The site considered here, on the archaeal 50S ribosomal protein L18e, poses a problem of mixed chemistry. Aliphatic side chains from its strands and a helix lie among lysines, aspartates and small polar residues, so a binder has to cover nonpolar surface while accommodating charges of both signs. All structures and binding effects described below are computed, and none has been measured.

Target sequence: MYGTSNVNLRILIASLKKKSNFWKKVSELLSVPARKRITVNLGKLNDYKDGDIVVIPGKLVAGGQLDKKLTISCWRFSEAVLTKIKNSGSKVVSLHDLAMKDSNGNTLRLVA

The binder is a nanobody of 112 residues, numbered sequentially along its chain rather than by an antibody scheme.

Starting design: EVQLVESGGGLVQAGGSLRLSCVASGIGANLDRMAWYRQPPGNERDWVATIVFEVITYADSVKGRFTVSRDNAKNTLYLQMNSLEPEDTATYYCWDILHKIWGQGTLVTVSS

This is the structural model for those sequences.
Amino acid sequence: MYGTSNVNLRILIASLKKKSNFWKKVSELLSVPARKRITVNLGKLNDYKDGDIVVIPGKLVAGGQLDKKLTISCWRFSEAVLTKIKNSGSKVVSLHDLAMKDSNGNTLRLVA
Amino acid sequence: EVQLVESGGGLVQAGGSLRLSCVASGIGANLDRMAWYRQPPGNERDWVATIVFEVITYADSVKGRFTVSRDNAKNTLYLQMNSLEPEDTATYYCWDILHKIWGQGTLVTVSS
Repeated sequence: MYGTSNVNLRILIASLKKKSNFWKKVSELLSVPARKRITVNLGKLNDYKDGDIVVIPGKLVAGGQLDKKLTISCWRFSEAVLTKIKNSGSKVVSLHDLAMKDSNGNTLRLVA
Repeated sequence: EVQLVESGGGLVQAGGSLRLSCVASGIGANLDRMAWYRQPPGNERDWVATIVFEVITYADSVKGRFTVSRDNAKNTLYLQMNSLEPEDTATYYCWDILHKIWGQGTLVTVSS
């Protein structure tokens, strides 16, 4: 029954299932096998507005440039993308902290 | 139910400083996800800064001059504005991201 080496992901998924429709969707997208989880290029985040809080239910990779000032939350970051985020003036917060303090999620942007 | 009241605006000479306050009240009020916006005369509201938990992002135009802080015991969000320029003249608003509530604004006028 433990199909993943990451018990923290399993705990996160379980807690998100109990929350709003936003977090249930995040839970569903994270529940797929790792090879099927979404991967988002950093440059895609320019579609959002300065000050937005964006949630990526998967991996964020360093493709492109980020010109916007965002608060970014995702399951996995590549090392290269963290450097680019720091240089862009955007910031990161953990999915766990965000979900614990905002069970509704109605002001968050889902990136998929 | 949540209410936000800004204060601290006024007339200041270029190069001066002001500290704006935003007091949150009402059941459910907290300062975990807040933003500052400003509306120059005759223009749209512009994003200034966002605070999400311990993480703060700033617009490039204010970075290094403006500082966001908060005092949770007083339920108050602050915007310390230093090295003010005439282009900073605007009505400043705080925004509660979670509850989608604006304050009424406080006018800052920077004279040359």

In the starting model, CDR2 residues V52, F53, V55 and T57 lie against the target's strands and helix. R33 of CDR1 forms a salt bridge with target D102, while I97 and K100 of CDR3 meet target T107. From the framework, W47 rests on target D50, G51 and K69, and D60 pairs with that lysine. Each variant is built on the current lead, the best design so far, and is compared with it. Substitutions always refer to the binder.

## Variant 1: K100R

K100R, in CDR3, is predicted to weaken binding. The lysine packs against T107 in a target loop, whereas arginine only grazes target N106 and T107. The charge is unchanged, so the broad guanidinium group may simply settle less well on this loop. The starting design remains the current lead.

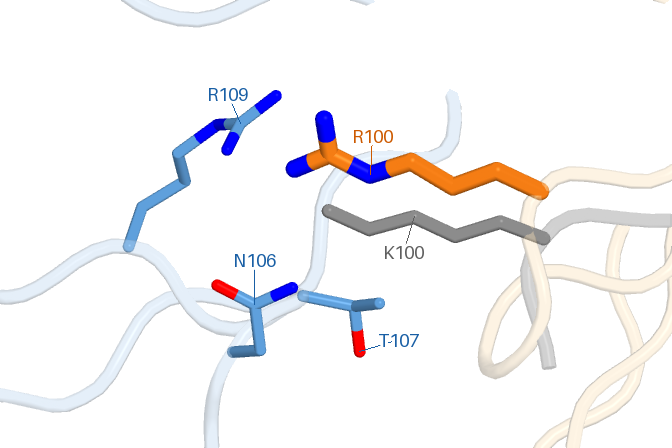
K100R with target N106, T107 and R109; close-ups show the old side chain in gray, the new one in orange and target residues in blue. Dashes in these pictures mark polar contacts in a single prediction; only those that persist from model to model count as bonds in the text.

## Variant 2: I56V

With I56V in CDR2, the modelled interface improves. Both side chains make only marginal contact with target K91, so the contacts do not explain the gain. Losing a methyl group might help the neighbouring binder residues V55 and T57 seat themselves. This variant becomes the current lead.

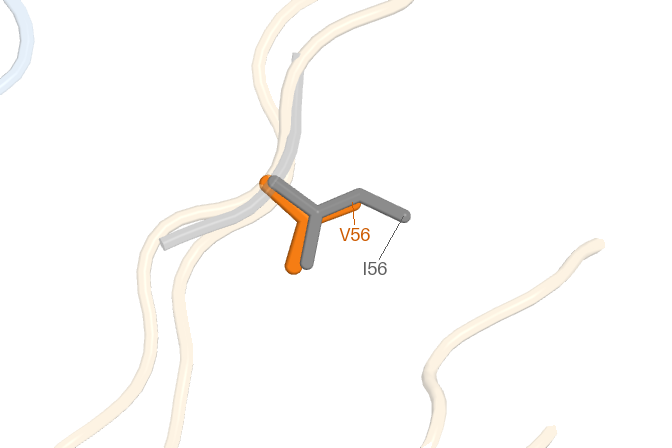
I56V, with no target residue close enough to be drawn.

## Variant 3: F53Y

The predicted effect of F53Y, in CDR2, is strongly negative. Phenylalanine lies across target V93, D97, L98 and K101. Tyrosine hydrogen-bonds to the backbone of target L98 and K101 but gives up the packing on V93 and D97, and binder T57 loses target S90. Accommodating the hydroxyl probably displaces the ring, at a cost the hydrogen bonds do not repay.

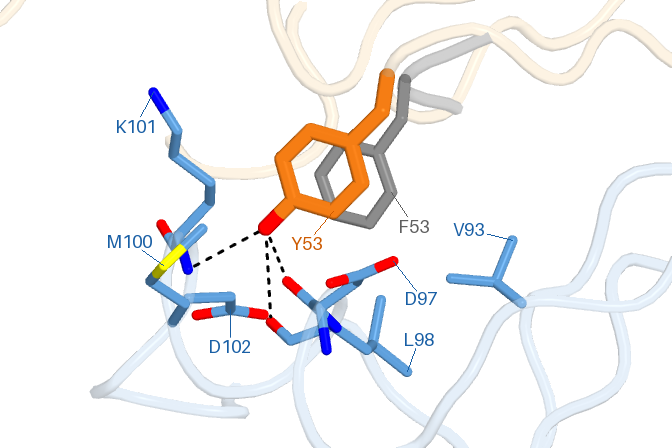
F53Y with target V93, D97, L98, M100, K101 and D102.

## Variant 4: D32S+T50A

D32S+T50A, spanning CDR1 and CDR2, scores far below the current lead. In the lead, D32 rests against target K101 and T50 brushes target G51, but the variant cannot be placed reliably on the target. It removes both a negative charge near a lysine and a β-branched side chain, and this comparison cannot apportion the damage.

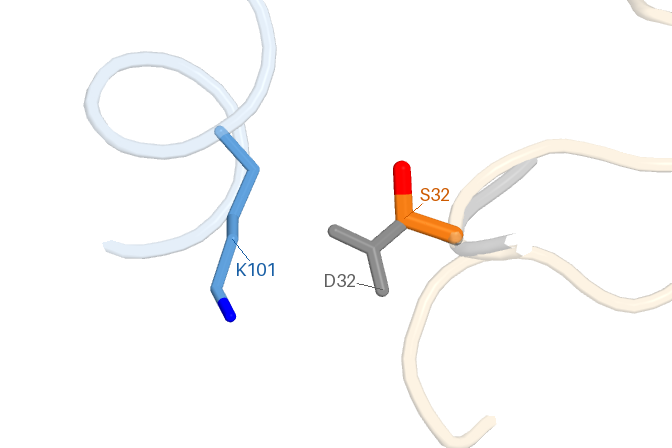
D32S with target K101, the variant being superimposed on the earlier design's pose.

## Variant 5: V55Y

The CDR2 variant V55Y is expected to be a much weaker binder. Tyrosine keeps valine's contact with target K91 and also reaches target V93. However, binder F53 loses target V93 and D97, and binder I97 loses target I53. The large ring appears to gain its own contact by disturbing more useful packing elsewhere.

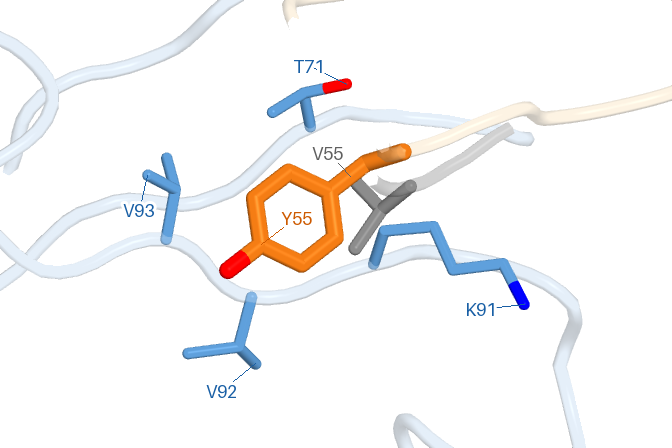
V55Y with target T71, K91, V92 and V93.

## Variant 6: V52M

With V52M in CDR2, the modelled interface deteriorates sharply. Valine sits on the target strand residues I53 and T71, while the methionine variant has no dependable binding pose. Both side chains are nonpolar, which suggests that length and shape matter at this position.

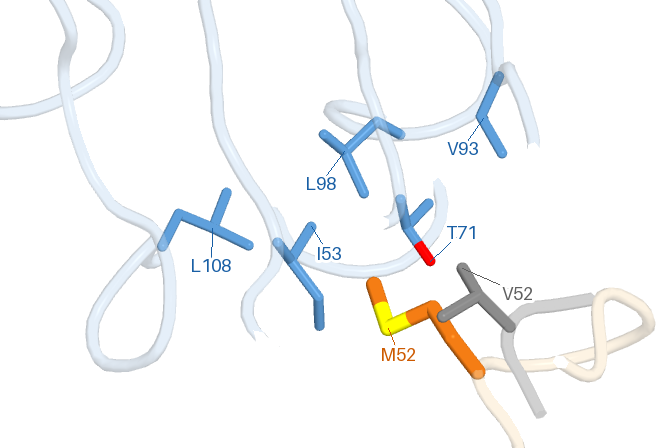
V52M with target I53, T71, V93, L98 and L108.

## Variant 7: F53V+Y58R

The CDR2 pair F53V+Y58R is predicted to weaken binding. Valine retains target V93 and K101 but does not reach D97 and L98 as phenylalanine does. Position 58 only skims target K69 with either side chain, though arginine brings a like charge near that lysine. Lost packing, repulsion or both could be responsible.

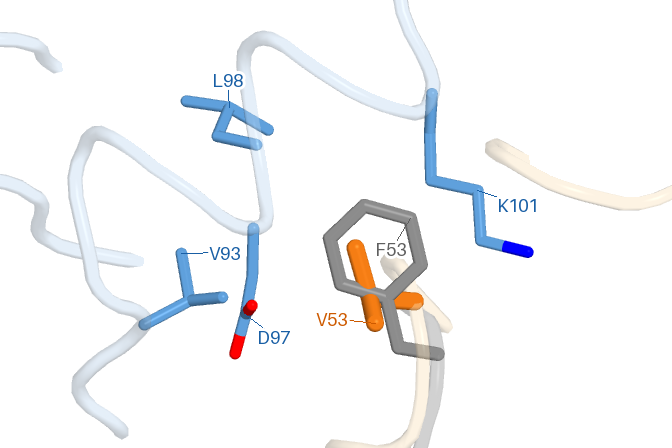
F53V with target V93, D97, L98 and K101.

## Variant 8: I97V

I97V, in CDR3, scores about level with the current lead. The shorter side chain still packs on target T107 but no longer on target I53, a contact that seems to contribute little by itself. The lead keeps its isoleucine.

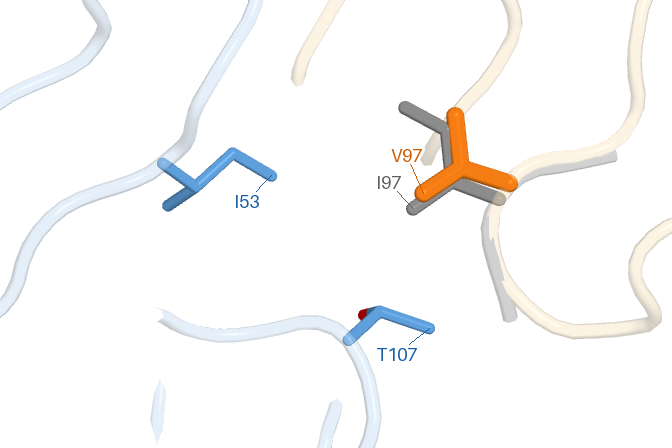
I97V with target I53 and T107.

## Variant 9: V52M+F53I

For V52M+F53I, both in CDR2, the predicted effect is strongly negative. Methionine here keeps target I53 and T71 and extends to target L98. Isoleucine holds only target D97 and K101, losing V93 and L98. The smaller neighbour may leave room for methionine, but the pair does not reproduce the fit of valine and phenylalanine.

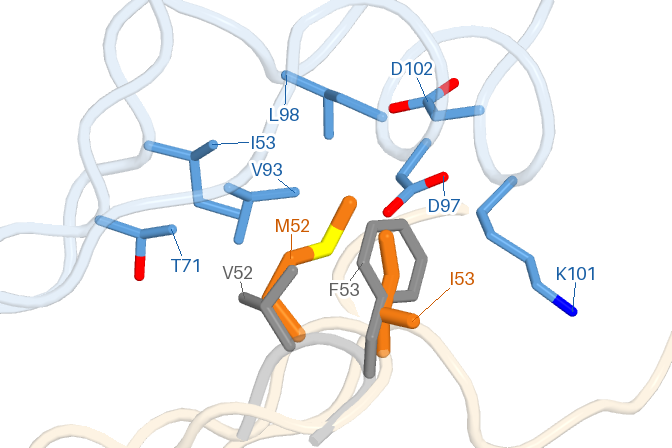
V52M+F53I with target I53, T71, V93, D97, L98, K101 and D102.

## Variant 10: L98P

L98P, in CDR3, is predicted to strengthen binding. Leucine packs on target D102, whereas proline makes only light contact with target N106 and T107. Meanwhile, binder R33 regains packing on target I53. Since proline's own contacts are sparse, the benefit may come from restraining the loop or making room for R33. The current lead now carries I56V+L98P.

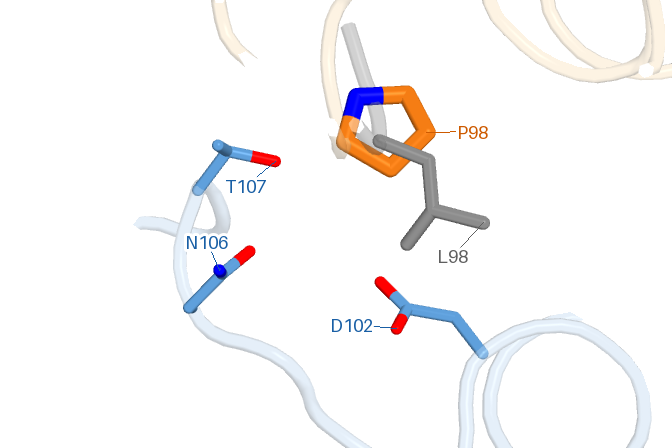
L98P with target D102, N106 and T107.

## Variant 11: R33Y

The CDR1 variant R33Y scores far below the current lead. Arginine packs on target I53 and D102 and forms a salt bridge with the latter. Tyrosine loses the bridge but keeps the packing, adds target L98 and K101, and hydrogen-bonds to the L98 backbone. More contacts evidently need not mean a better fit; a rigid ring may suit this space less well than a flexible chain.

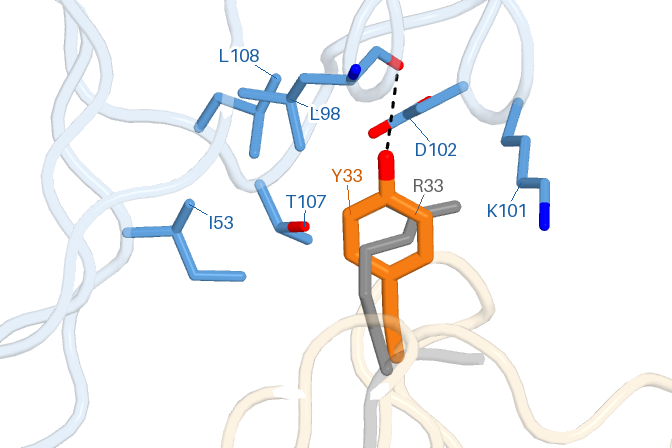
R33Y with target I53, L98, K101, D102, T107 and L108.

## Variant 12: T50A

T50A alone, in CDR2, is expected to give a much weaker binder. No reliable pose emerges, although the threonine makes only a glancing contact with target G51. That contact hardly explains the loss, and T50 may instead support the binder's own structure. The result suggests that T50A could account for the outcome of variant 4, leaving the effect of D32S unknown.

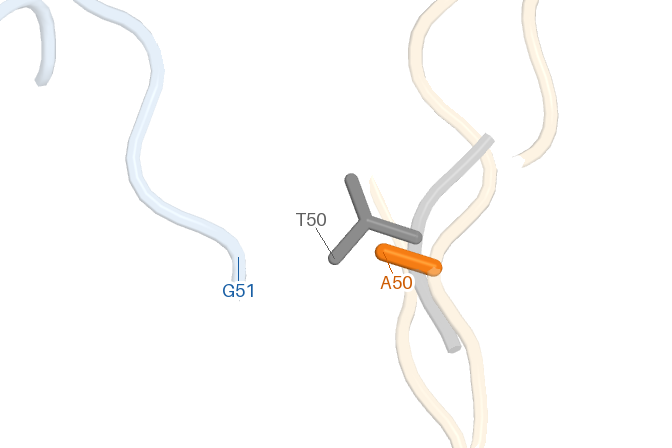
T50A with target G51.

## Variant 13: V56I

Restoring the original CDR2 residue through V56I has a negative predicted effect. Position 56 remains at the fringe of target K91. Binder R33 gains a hydrogen bond to target T107 and binder V55 gains packing on target V93, so the contacts do not account for the decline. The preference for valine nevertheless agrees with variant 2.

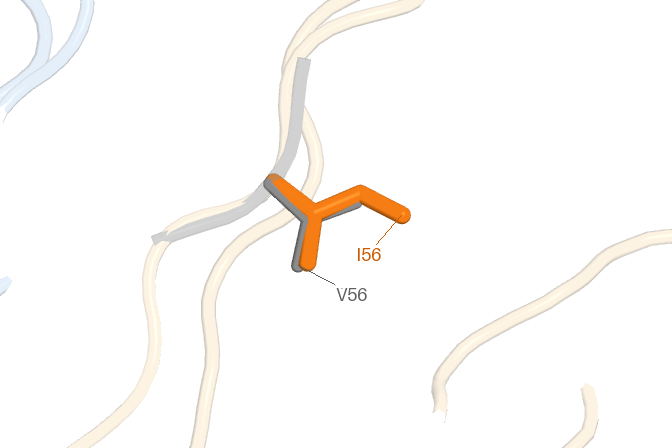
V56I, with no target residue near enough to be shown.

## Variant 14: V52M

V52M, now on the lead containing P98, again makes the modelled interface deteriorate severely. Valine's packing on target I53 and T71 gives way to an uncertain placement of the whole binder. The change in CDR3 has apparently made no room for a longer chain here.

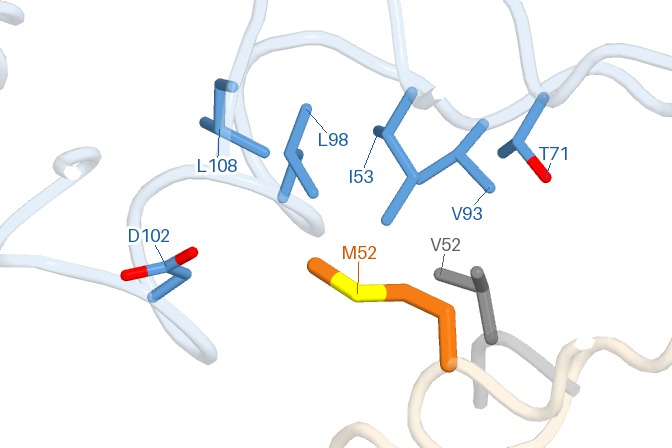
V52M with target I53, T71, V93, L98, D102 and L108.

## Variant 15: V52A

V52A is predicted to weaken binding greatly. Alanine scarcely reaches target I53 and T71. Binder F53 also loses target V93 and D97, and binder I97 loses target I53, while binder R33 gains a hydrogen bond to target T107. Taken with the methionine variants, this suggests that valine fills a space of closely defined size and helps position the surrounding side chains.

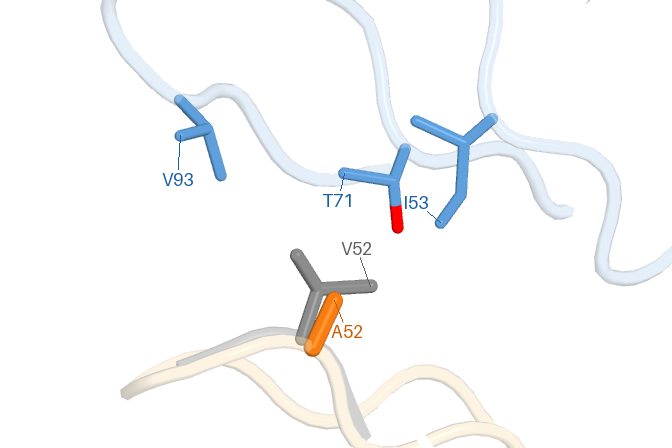
V52A with target I53, T71 and V93.

## Variant 16: R33G

The CDR1 variant R33G is expected to be a far weaker binder. Glycine removes the side chain that covers target I53 and pairs with target D102, and the model finds no convincing pose. An unfilled space and a looser backbone are both plausible causes, so the result does not show that the charge itself is needed.

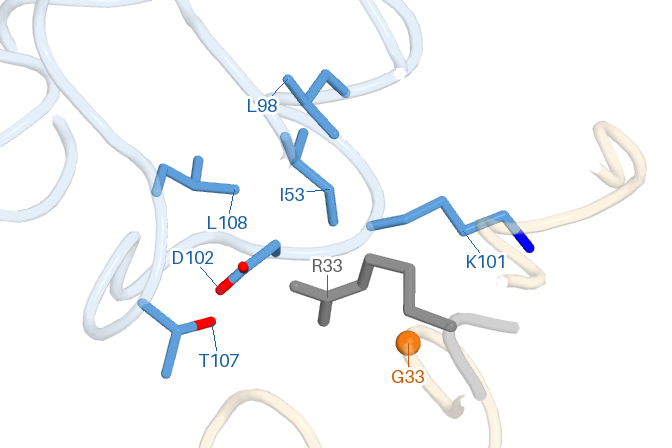
R33G with target I53, L98, K101, D102, T107 and L108.

## Variant 17: V56W

V56W, in CDR2, scores far below the current lead. A backbone hydrogen bond to target K91 replaces valine's faint contact, but the indole gains no packing on the target. The bulk may distort CDR2, an interpretation consistent with valine also outperforming isoleucine here.

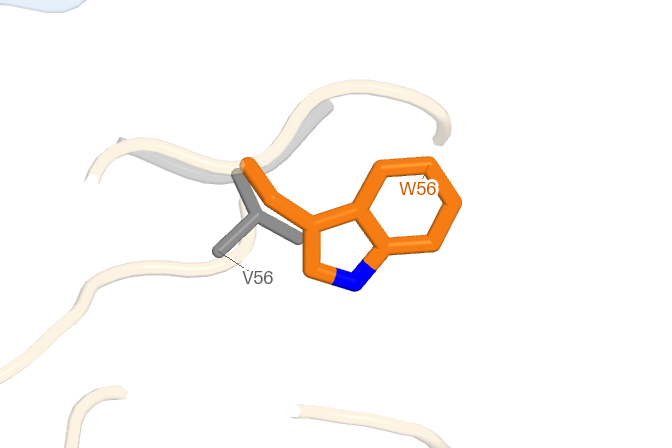
V56W, with no target residue within drawing range.

## Variant 18: N30D+R33M

With N30D+R33M in CDR1, the modelled interface improves. N30 has no persistent target contact, whereas D30 forms a salt bridge with target K101. Methionine gives up arginine's contact with target I53 and its salt bridge to D102, and packs on target L98, K101 and D102. Binder D32 now packs on and pairs with target K101, and binder V52 reaches target V93.

Adding an acid and removing a base plausibly makes CDR1 a better partner for that lysine, while methionine still supplies a long, flexible chain. Neither substitution is tested alone, so the credit belongs to the pair. Both are carried into the current lead.

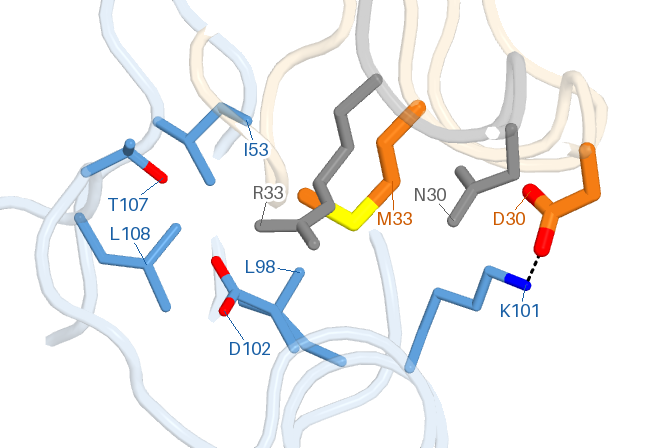
N30D+R33M with target I53, L98, K101, D102, T107 and L108.

## Variant 19: D32T

The predicted effect of D32T, in CDR1, is essentially neutral. Threonine preserves the packing on target K101 but cannot form the salt bridge. With binder D30 available to pair with the same lysine, a second carboxylate may add little. The lead retains D32.

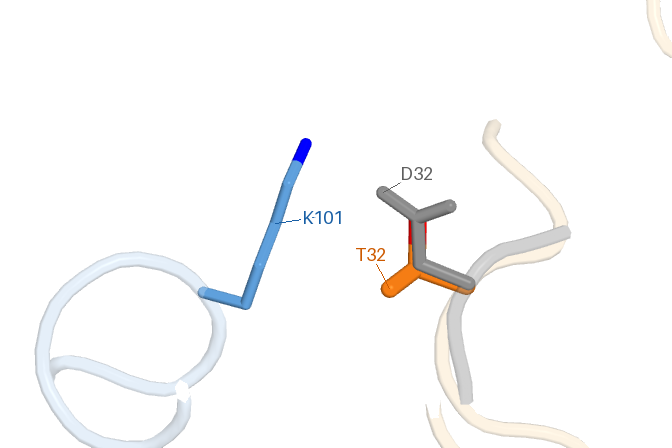
D32T with target K101.

## The resulting design and the target's preferences

The best design overall is variant 18, which carries N30D+R33M+I56V+L98P. It scores far above the starting design, and its interface is predicted with confidence.

Final design: EVQLVESGGGLVQAGGSLRLSCVASGIGADLDMMAWYRQPPGNERDWVATIVFEVVTYADSVKGRFTVSRDNAKNTLYLQMNSLEPEDTATYYCWDIPHKIWGQGTLVTVSS

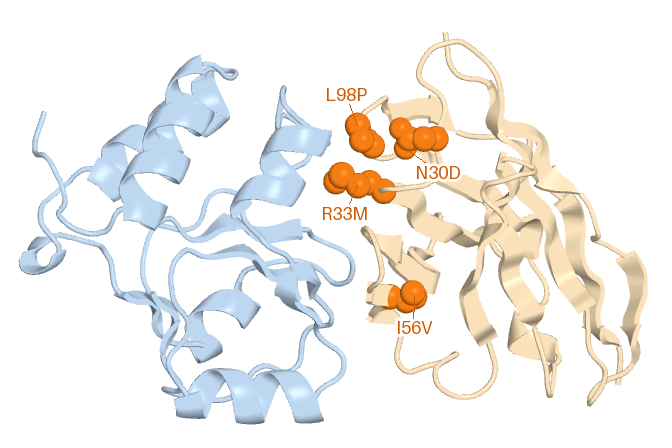
The whole final complex, with the target in pale blue, the binder in pale orange and side chains that differ from the start as orange spheres.

The predictions favor a closely fitted nonpolar centre in CDR2. Binder position 52 suits valine, which covers target I53, T71 and V93, and position 53 suits phenylalanine, spread over target V93, D97, L98 and K101. Binder V55 and T57 extend this surface to target K91. Valine at 56 and threonine at 50 are also preferred, probably for structural reasons, since they make little target contact.

Around this centre, the models favor an acidic CDR1 facing target K101, with D30 accompanied by the flexible, uncharged M33; position 32 tolerates aspartate or threonine. In CDR3 they favor isoleucine or valine at 97, lysine over arginine at 100, and proline at 98, which rests on target D102 in the final model. The framework contacts of W47 and D60 around target K69 persist, but their importance is untested.

The changes to avoid, according to these predictions, are lengthening or shortening V52, adding a hydroxyl to F53, placing large aromatics at 33, 55 or 56, and cutting back to glycine at 33 or alanine at 50. New hydrogen bonds accompany several of the poorest variants, so at this site the models favor preserving the fit of the nonpolar side chains and matching charges around them.